# Nanobody design review: human B- and T-lymphocyte attenuator

Target, human B- and T-lymphocyte attenuator: KESCDVQLYIKRQSEHSILAGDPFELECPVKYCANRPHVTWCKLNGTTCVKLEDRQTSWKEEKNISFFILHFEPVLPNDNGSYRCSANFQSNLIESHSTTLYVTDVKSASERPSKDEMASEFHHHHHHHH

Starting nanobody, numbered sequentially like the target: QVQLVESGGGLVQAGGTLKLSCAASGSISSIKVMAWYRQAPGKQRELVASINSFGSTYYADSVKGRFTISKDNAENTLYLRMNSLKPEDTAVYYCKASSLTRTDTYRYWGQGTQVTVSS

The predicted pose of the binder on its target:
Amino acid sequence: KESCDVQLYIKRQSEHSILAGDPFELECPVKYCANRPHVTWCKLNGTTCVKLEDRQTSWKEEKNISFFILHFEPVLPNDNGSYRCSANFQSNLIESHSTTLYVTDVKSASERPSKDEMASEFHHHHHHHH
Amino acid sequence: QVQLVESGGGLVQAGGTLKLSCAASGSISSIKVMAWYRQAPGKQRELVASINSFGSTYYADSVKGRFTISKDNAENTLYLRMNSLKPEDTAVYYCKASSLTRTDTYRYWGQGTQVTVSS
Repeated sequence: KESCDVQLYIKRQSEHSILAGDPFELECPVKYCANRPHVTWCKLNGTTCVKLEDRQTSWKEEKNISFFILHFEPVLPNDNGSYRCSANFQSNLIESHSTTLYVTDVKSASERPSKDEMASEFHHHHHHHH
Repeated sequence: QVQLVESGGGLVQAGGTLKLSCAASGSISSIKVMAWYRQAPGKQRELVASINSFGSTYYADSVKGRFTISKDNAENTLYLRMNSLKPEDTAVYYCKASSLTRTDTYRYWGQGTQVTVSS
């Protein structure tokens, strides 16, 4: 309890699939001490994470944790890839795990792959529920 | 609950011009992005152009320089002006409007308008 440090809580191997042309937000959960740290987003390019300095970002504050948000309005084909957030705290660089954004096309009309992909399910004539 | 109605499609000779319209109605104040997609027979529906609430636009490489997306906020109508049309532009064109809440993306599609470009 008394020691305090900055933590970035992107889960290991997190992934998102988003249709090109839709809006989306990547969230970097941040826990910090008295003062909110400077956080940046970067996008992986090979072995290097390239800082995204002129992208639209914002903060969202909640009771015990804050979120540094990278906005996509909209997600575009070239946004496909993996992203990481990072912060400096007491002269140390803190980096999150990466999160991967898969940018998809609108699929051919044949996919409704949910639970009935390969849908050998019988009697699915409706789905309600919905 | 957003309704989108496209119009303006038709048959046109290669090199010609068409202007598509997409009238939006309903609960439109939360829309963040409007876009045109197209789907040719046997192909996947693809993003053609988009415009966000700040007016920033995107164009697919295949149409850049030939197509122009715009939005009339007073009439809540999205447009796609298509110049220098090619047979490869033949497709059903769909209007889409999208919003984002804290947890969900909502999409609304029009029913499409056919564009046919003859050589």

All structures and outcomes here are computed predictions, and none has been tested by experiment.

## 1. D104→A/T105→I

With D104→A/T105→I in the binder's CDR3, the modelled interface improves. T105 touches only target D22, whereas I105 also reaches target I18 and forms a backbone hydrogen bond with target A119. A104 grazes target A119 and E121, where D104 has no steady partner. The pose shifts, and binder R102 gains a salt bridge to target E27. Added hydrophobic contact and less negative charge may both help. This candidate becomes the template, the design on which further replacements are made.

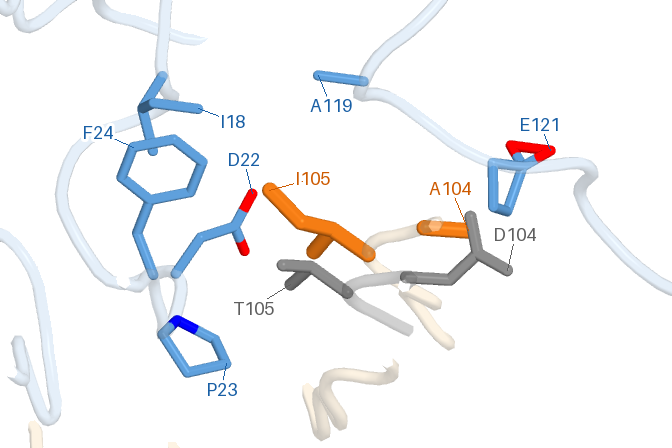
T105→I and D104→A near target I18, D22, A119 and E121, with old side chains gray, new ones orange and target residues blue. Dashes in these pictures mark polar contacts in a single prediction; the text follows the consensus of the predictions, so the two can differ.

## 2. F54→T/Y106→Q

F54→T/Y106→Q makes the modelled interaction much weaker. In CDR2, T54 loses the light contact of F54 with target Q56 and E73, while CDR3 position 106 has no steady partner before or after. The binder moves, separating its Y58 from target P77 and its R102 from target E27. The direct contacts explain little, so either aromatic ring may instead support loop shape.

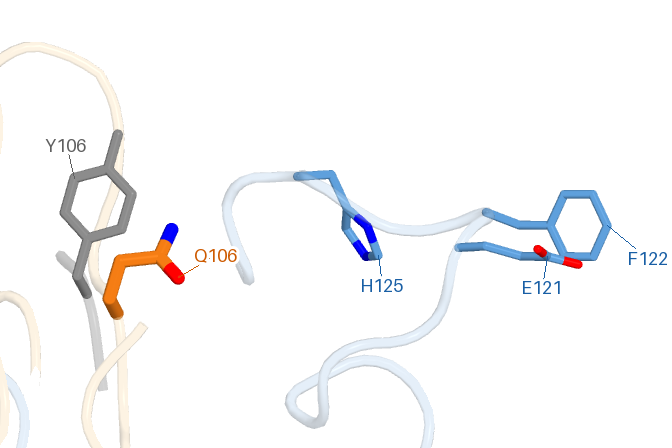
Y106→Q with target E121, F122 and H125.

## 3. F54→G/I105→F

The modelled interface deteriorates sharply with F54→G/I105→F. No reliable pose emerges, so the new contacts are unknown. Phenylalanine may be too bulky for the place I105 fills against target I18 and D22, and glycine may loosen CDR2.

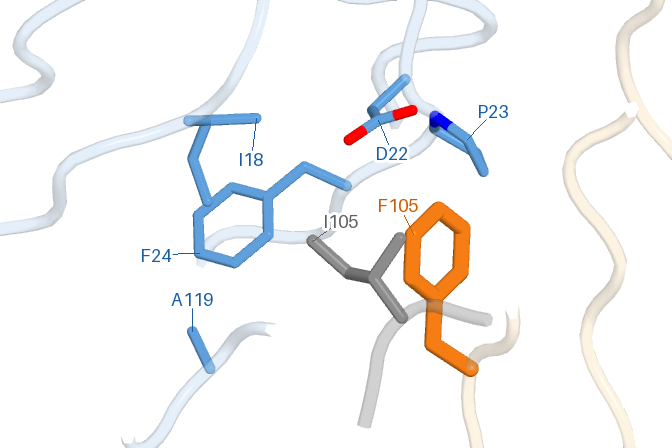
I105→F laid onto the template's pose, beside target I18, D22 and F24.

## 4. F54→M/L100→Y

Pairing F54→M with L100→Y leaves the modelled interaction far weaker. In the template, L100 of CDR3 lies against target P23, F24 and E25. Tyrosine may fit that patch poorly, but the candidate cannot be placed with confidence, and losing the F54 ring could matter as much.

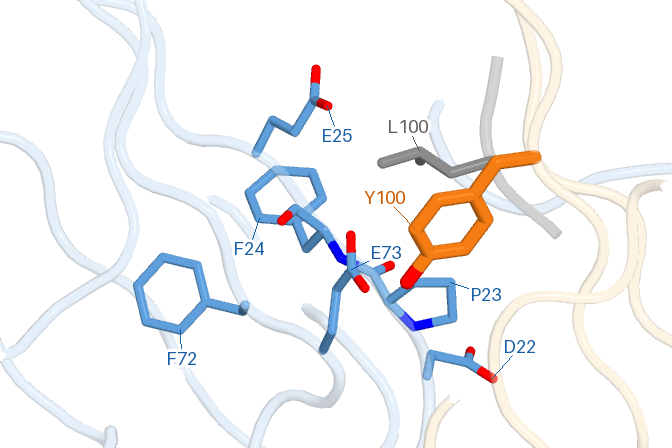
L100→Y overlaid on the template's pose, with target P23, F24 and E25.

## 5. S99→I/R102→F

After the CDR3 replacements S99→I/R102→F, the modelled interaction gets weaker. R102 forms salt bridges with target E27 and E62 and touches target F67, although it also sits near the like charge of target K60. F102 keeps none of these contacts, and the pose shifts. Position 99 only brushes target P23 either way. The lost charge pairing is a possible cause, as is a branched residue at 99 constraining the loop.

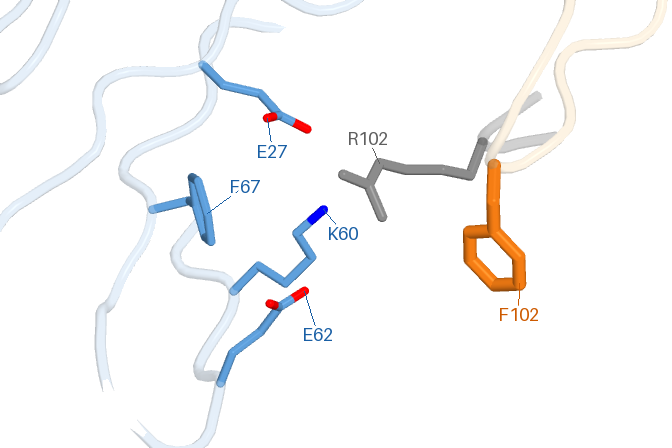
R102→F with target E27, K60, E62 and F67.

## 6. S99→G/T103→G

With S99→G/T103→G, also in CDR3, the modelled interaction gets stronger. The contacts do not explain why: position 99 still grazes target P23, and 103 still has no steady partner. As the pose shifts, binder S98 even loses its packing on target P23, and binder R102 its salt bridge to target E27. The glycines may let the loop settle with less strain. This candidate is the new template.

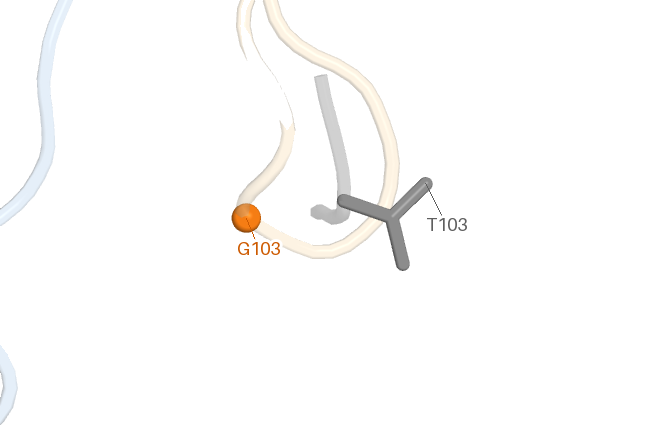
T103→G, with no target residue near enough to be drawn.

## 7. I105→V/R107→D

I105→V/R107→D causes a large deterioration of the modelled interface, leaving no dependable pose. In the template's CDR3, R107 rests on target L19 and pairs with target D22. Aspartate would put a negative charge near that acidic residue, so repulsion is plausible. Valine also shortens the side chain that reaches target I18.

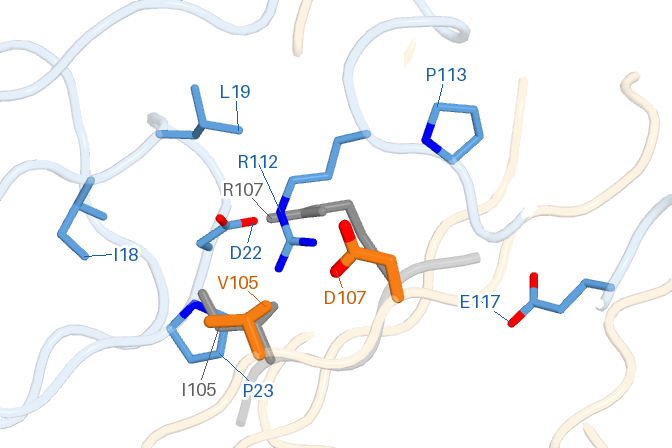
I105→V and R107→D with target I18, L19 and D22.

## 8. F54→R/G103→T

The modelled interaction is much weaker with F54→R/G103→T. R54 gains a hydrogen bond to target Q56 and a salt bridge to target E73, while the restored T103 makes no steady contact. However, the binder shifts: its framework L47 leaves target A20 and G21, and its R45 loses a backbone hydrogen bond to target V106. New contacts at one edge may come at the expense of the framework's fit.

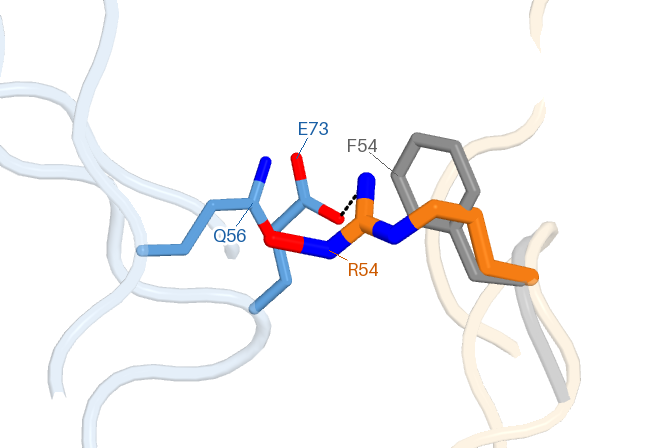
F54→R beside target Q56 and E73, with the old binder laid onto the new pose.

## 9. V33→I/R107→G

V33→I/R107→G leaves the modelled interface essentially unchanged. In CDR1, I33 meets target P23, E73 and P74 just as valine does. G107 gives up the contacts with target L19 and D22 and only skims target D116 and S120. In the shifted pose, binder K96 picks up target L19 but loses its hydrogen bond to target G21. The R107 salt bridge appears dispensable, unless I33 compensates. Neither replacement is carried forward from this candidate.

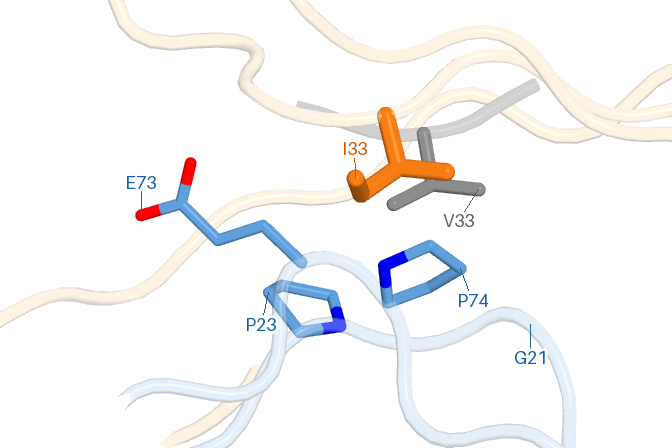
V33→I with target P23, E73 and P74.

## 10. S98→V/A104→Y

With S98→V/A104→Y in CDR3, the modelled interface deteriorates badly. V98 presses on target P23, which serine only grazes, and Y104 loses alanine's faint contact with target D116. The pose changes, adding CDR2 contacts with target Q56 and E73. Meanwhile binder V33 leaves P23, and binder Y37 and R45 lose hydrogen bonds to target A20 and V106. Extra bulk at 98 may displace the binder, though Y104 could contribute.

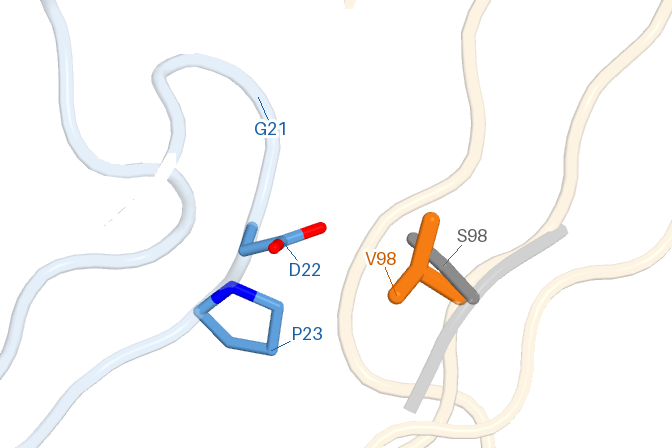
S98→V near target G21, D22 and P23, with the old binder placed on the new pose.

## 11. F54→Y/I105→V

F54→Y/I105→V weakens the modelled interaction greatly. Y54 brushes target Q56 and E73 as phenylalanine does, and V105 keeps target D22 but no longer reaches target I18. That missing hydrophobic contact is the visible difference and a plausible cause, although an effect of the tyrosine hydroxyl cannot be excluded.

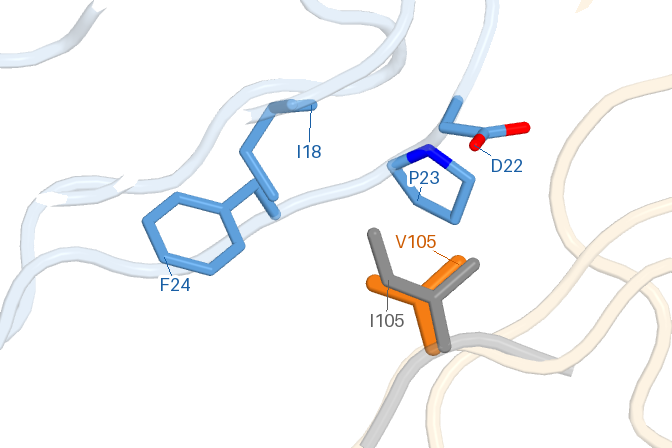
I105→V near target I18 and D22, with the old binder superimposed on the new pose.

## 12. K96→M/G103→W

The modelled interface deteriorates with K96→M/G103→W. At the base of CDR3, K96 forms a salt bridge with target D22 and a hydrogen bond to the backbone of target G21. Methionine is similar in length but uncharged, and it barely reaches either residue. W103 finds no steady partner, and the shifted binder loses the backbone bond from its R45 to target V106. Removing lysine's charged tip is the likelier explanation.

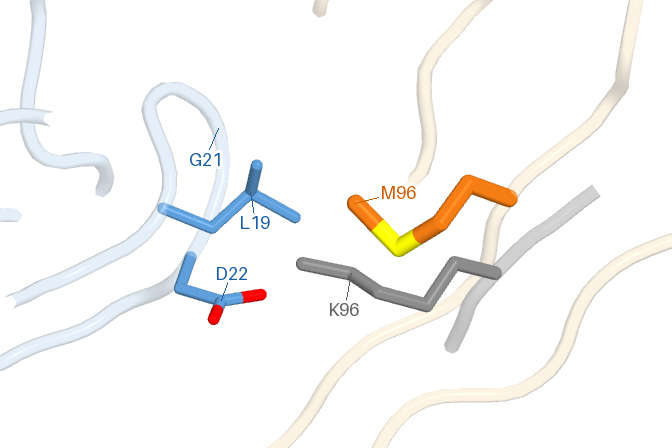
K96→M with target L19, G21 and D22.

## 13. S53→E/S98→D

S53→E/S98→D gives a far weaker modelled interaction, with no trustworthy pose. In the template, S53 of CDR2 lies just within reach of target E73, and S98 of CDR3 borders target G21, D22 and P23. Each replacement would bring a carboxylate near an acidic target residue, which suggests charge repulsion.

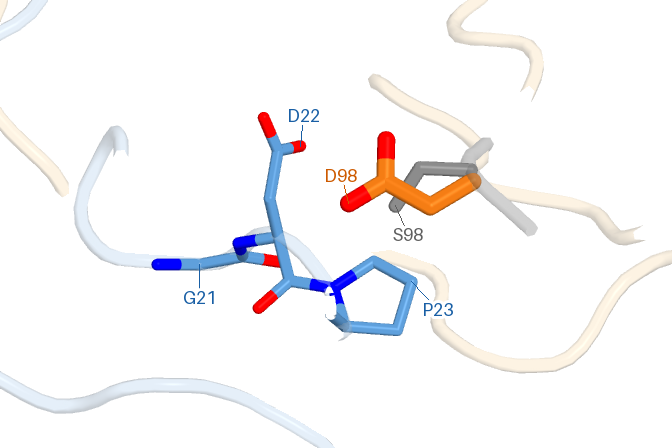
S98→D laid onto the template's pose, beside target G21, D22 and P23.

## 14. N52→Y/R107→A

Under N52→Y/R107→A, the modelled interface deteriorates severely. In CDR2, Y52 lies against target E73 and P74 but lacks asparagine's hydrogen bond to the E73 backbone. A107 loses target L19 and D22. The pose shifts, parting binder V33 from target E73 and breaking the bond from binder K96 to target G21. Since candidate 9 tolerates losing R107, suspicion falls mainly on Y52.

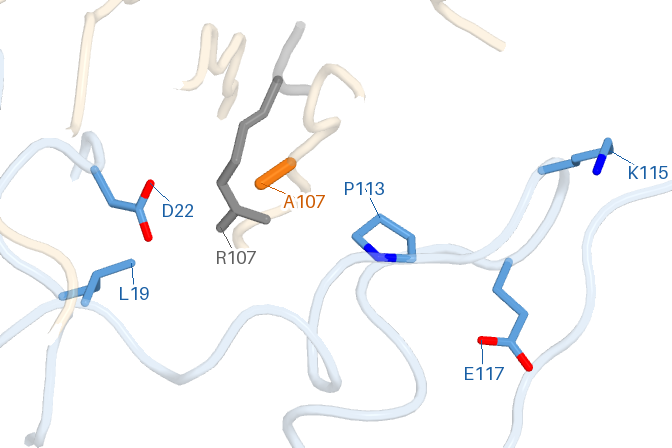
R107→A with target L19, D22 and E117.

## 15. V33→I/L100→S

The modelled interaction becomes much weaker with V33→I/L100→S. I33 retains valine's partners, but S100 touches only target P23, where leucine also covers target F24 and E25. The binder shifts, and its R107 comes off target L19. Because I33 is tolerated in candidate 9, the small, polar serine is the more probable cause.

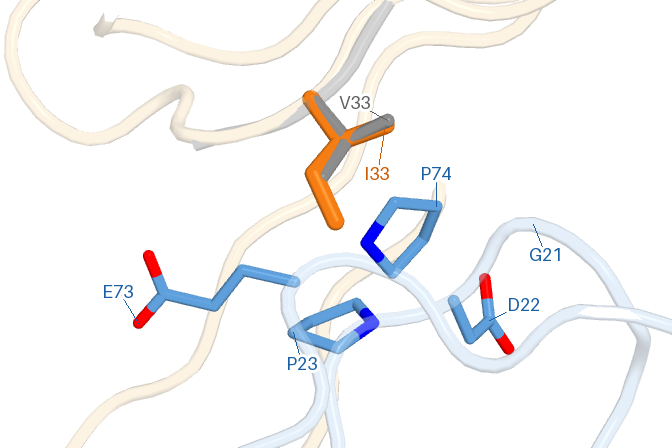
V33→I near target P23, E73 and P74, with the old binder laid onto the new pose.

## 16. I31→F/R107→G

With I31→F/R107→G, the modelled interface improves. CDR1 position 31 has no steady target contact before or after, and G107 gives up target L19 and D22. Binder S98 regains its packing on target P23, while binder K96 loses its hydrogen bond to target G21. These contacts do not account for the gain. F31 may support CDR1, or G107 may relax CDR3, but neither is tested alone. Both enter the template.

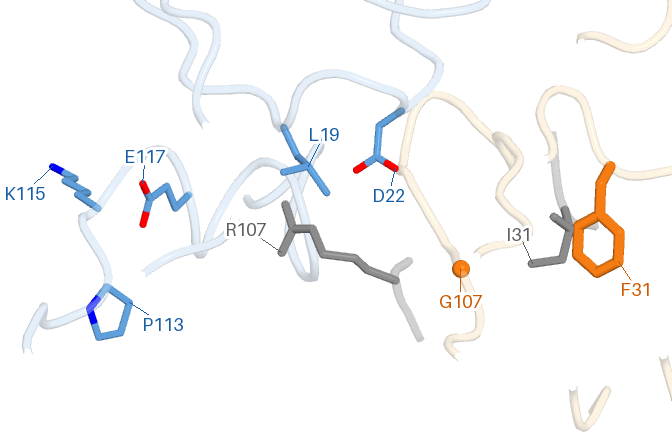
R107→G and I31→F, with target L19, D22 and E117.

## 17. Y58→L/L100→I

Y58→L/L100→I makes the modelled interaction far weaker. In CDR2, L58 keeps target L76 and adds target P74, while I100 retains target P23, F24 and E25. Yet the pose shifts, and framework L47 of the binder loses target A20. Such modest contact changes hardly explain the drop, which may reflect a need for particular side-chain shapes.

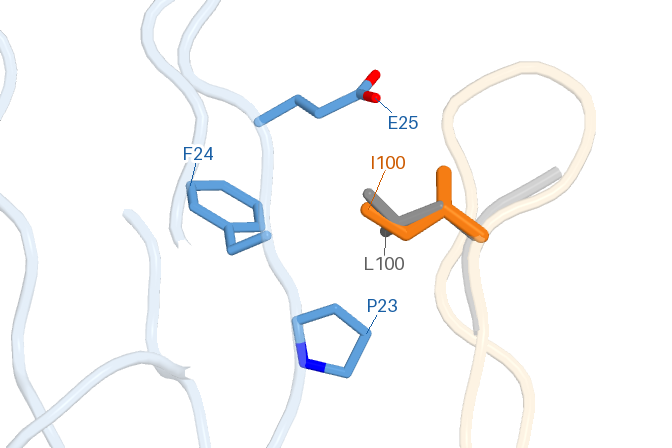
L100→I beside target P23, F24 and E25, with the old binder placed on the new pose.

## 18. S98→I/I105→V

The modelled interface deteriorates steeply with S98→I/I105→V, and no reliable pose is found. Isoleucine may crowd target P23 where the small S98 fits, and valine may fall short of target I18, as in candidate 11. The template is retained.

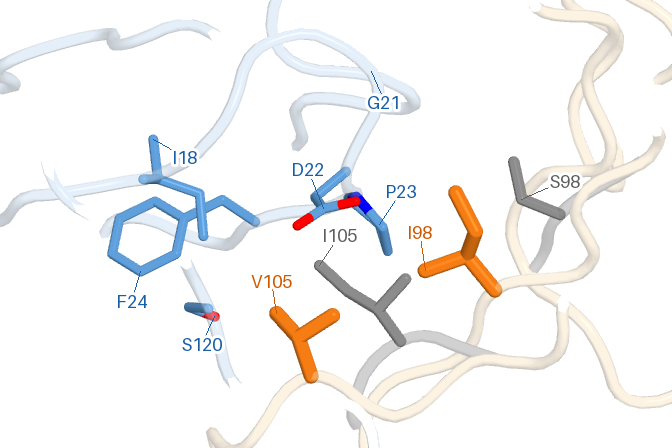
I105→V and S98→I with target I18, D22 and P23.

## The resulting design and the target's preferences

Candidate 16 is the best overall. It carries I31→F/S99→G/T103→G/D104→A/T105→I/R107→G, its interface is predicted with confidence, and its modelled interaction is far stronger than that of the starting nanobody.

Final sequence: QVQLVESGGGLVQAGGTLKLSCAASGSISSFKVMAWYRQAPGKQRELVASINSFGSTYYADSVKGRFTISKDNAENTLYLRMNSLKPEDTAVYYCKASGLTRGAIYGYWGQGTQVTVSS

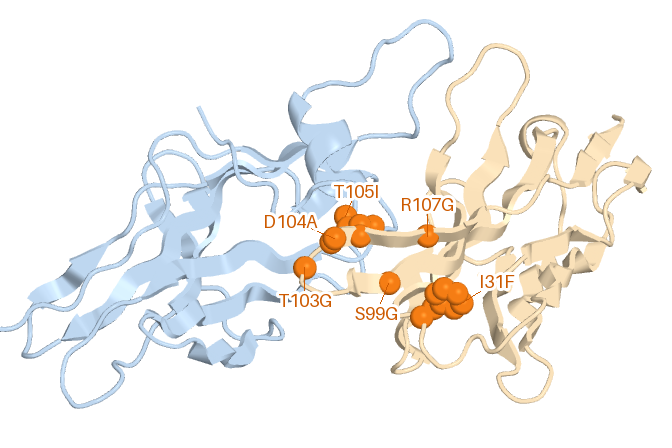
The whole final complex, with the target pale blue, the binder pale orange and side chains that differ from the start shown as orange spheres.

The predictions favor a binder that covers target I18 through E25 together with target E73, P74 and L76. Binder K32, V33, S98 and L100 gather around target P23. Two binder lysines meet acidic residues, K96 pairing with target D22 and K32 with target E73, while binder N52 hydrogen-bonds to the E73 backbone and binder Y58 rests on target L76. The framework contributes too: Y37, R45, L47 and W109 together cover target L19, A20, G21 and V106.

Every candidate changes two positions, so individual preferences are inferences. In the binder, the predictions favor leucine at 100, an isoleucine at 105 that reaches target I18, a positive charge at 96, a small serine at 98 and a hydrogen-bonding asparagine at 52. They also favor glycines at 99, 103 and 107, alongside A104 and F31, perhaps for loop shape more than contact. F54 is best retained despite its light contacts, since every candidate replacing it fares much worse.

The predictions disfavor acidic side chains near target D22 or E73, extra bulk at binder 98, and changes of size or branching at binder 100 and 105. They also disfavor new loop contacts that come with the framework losing its hold on target A20 and G21.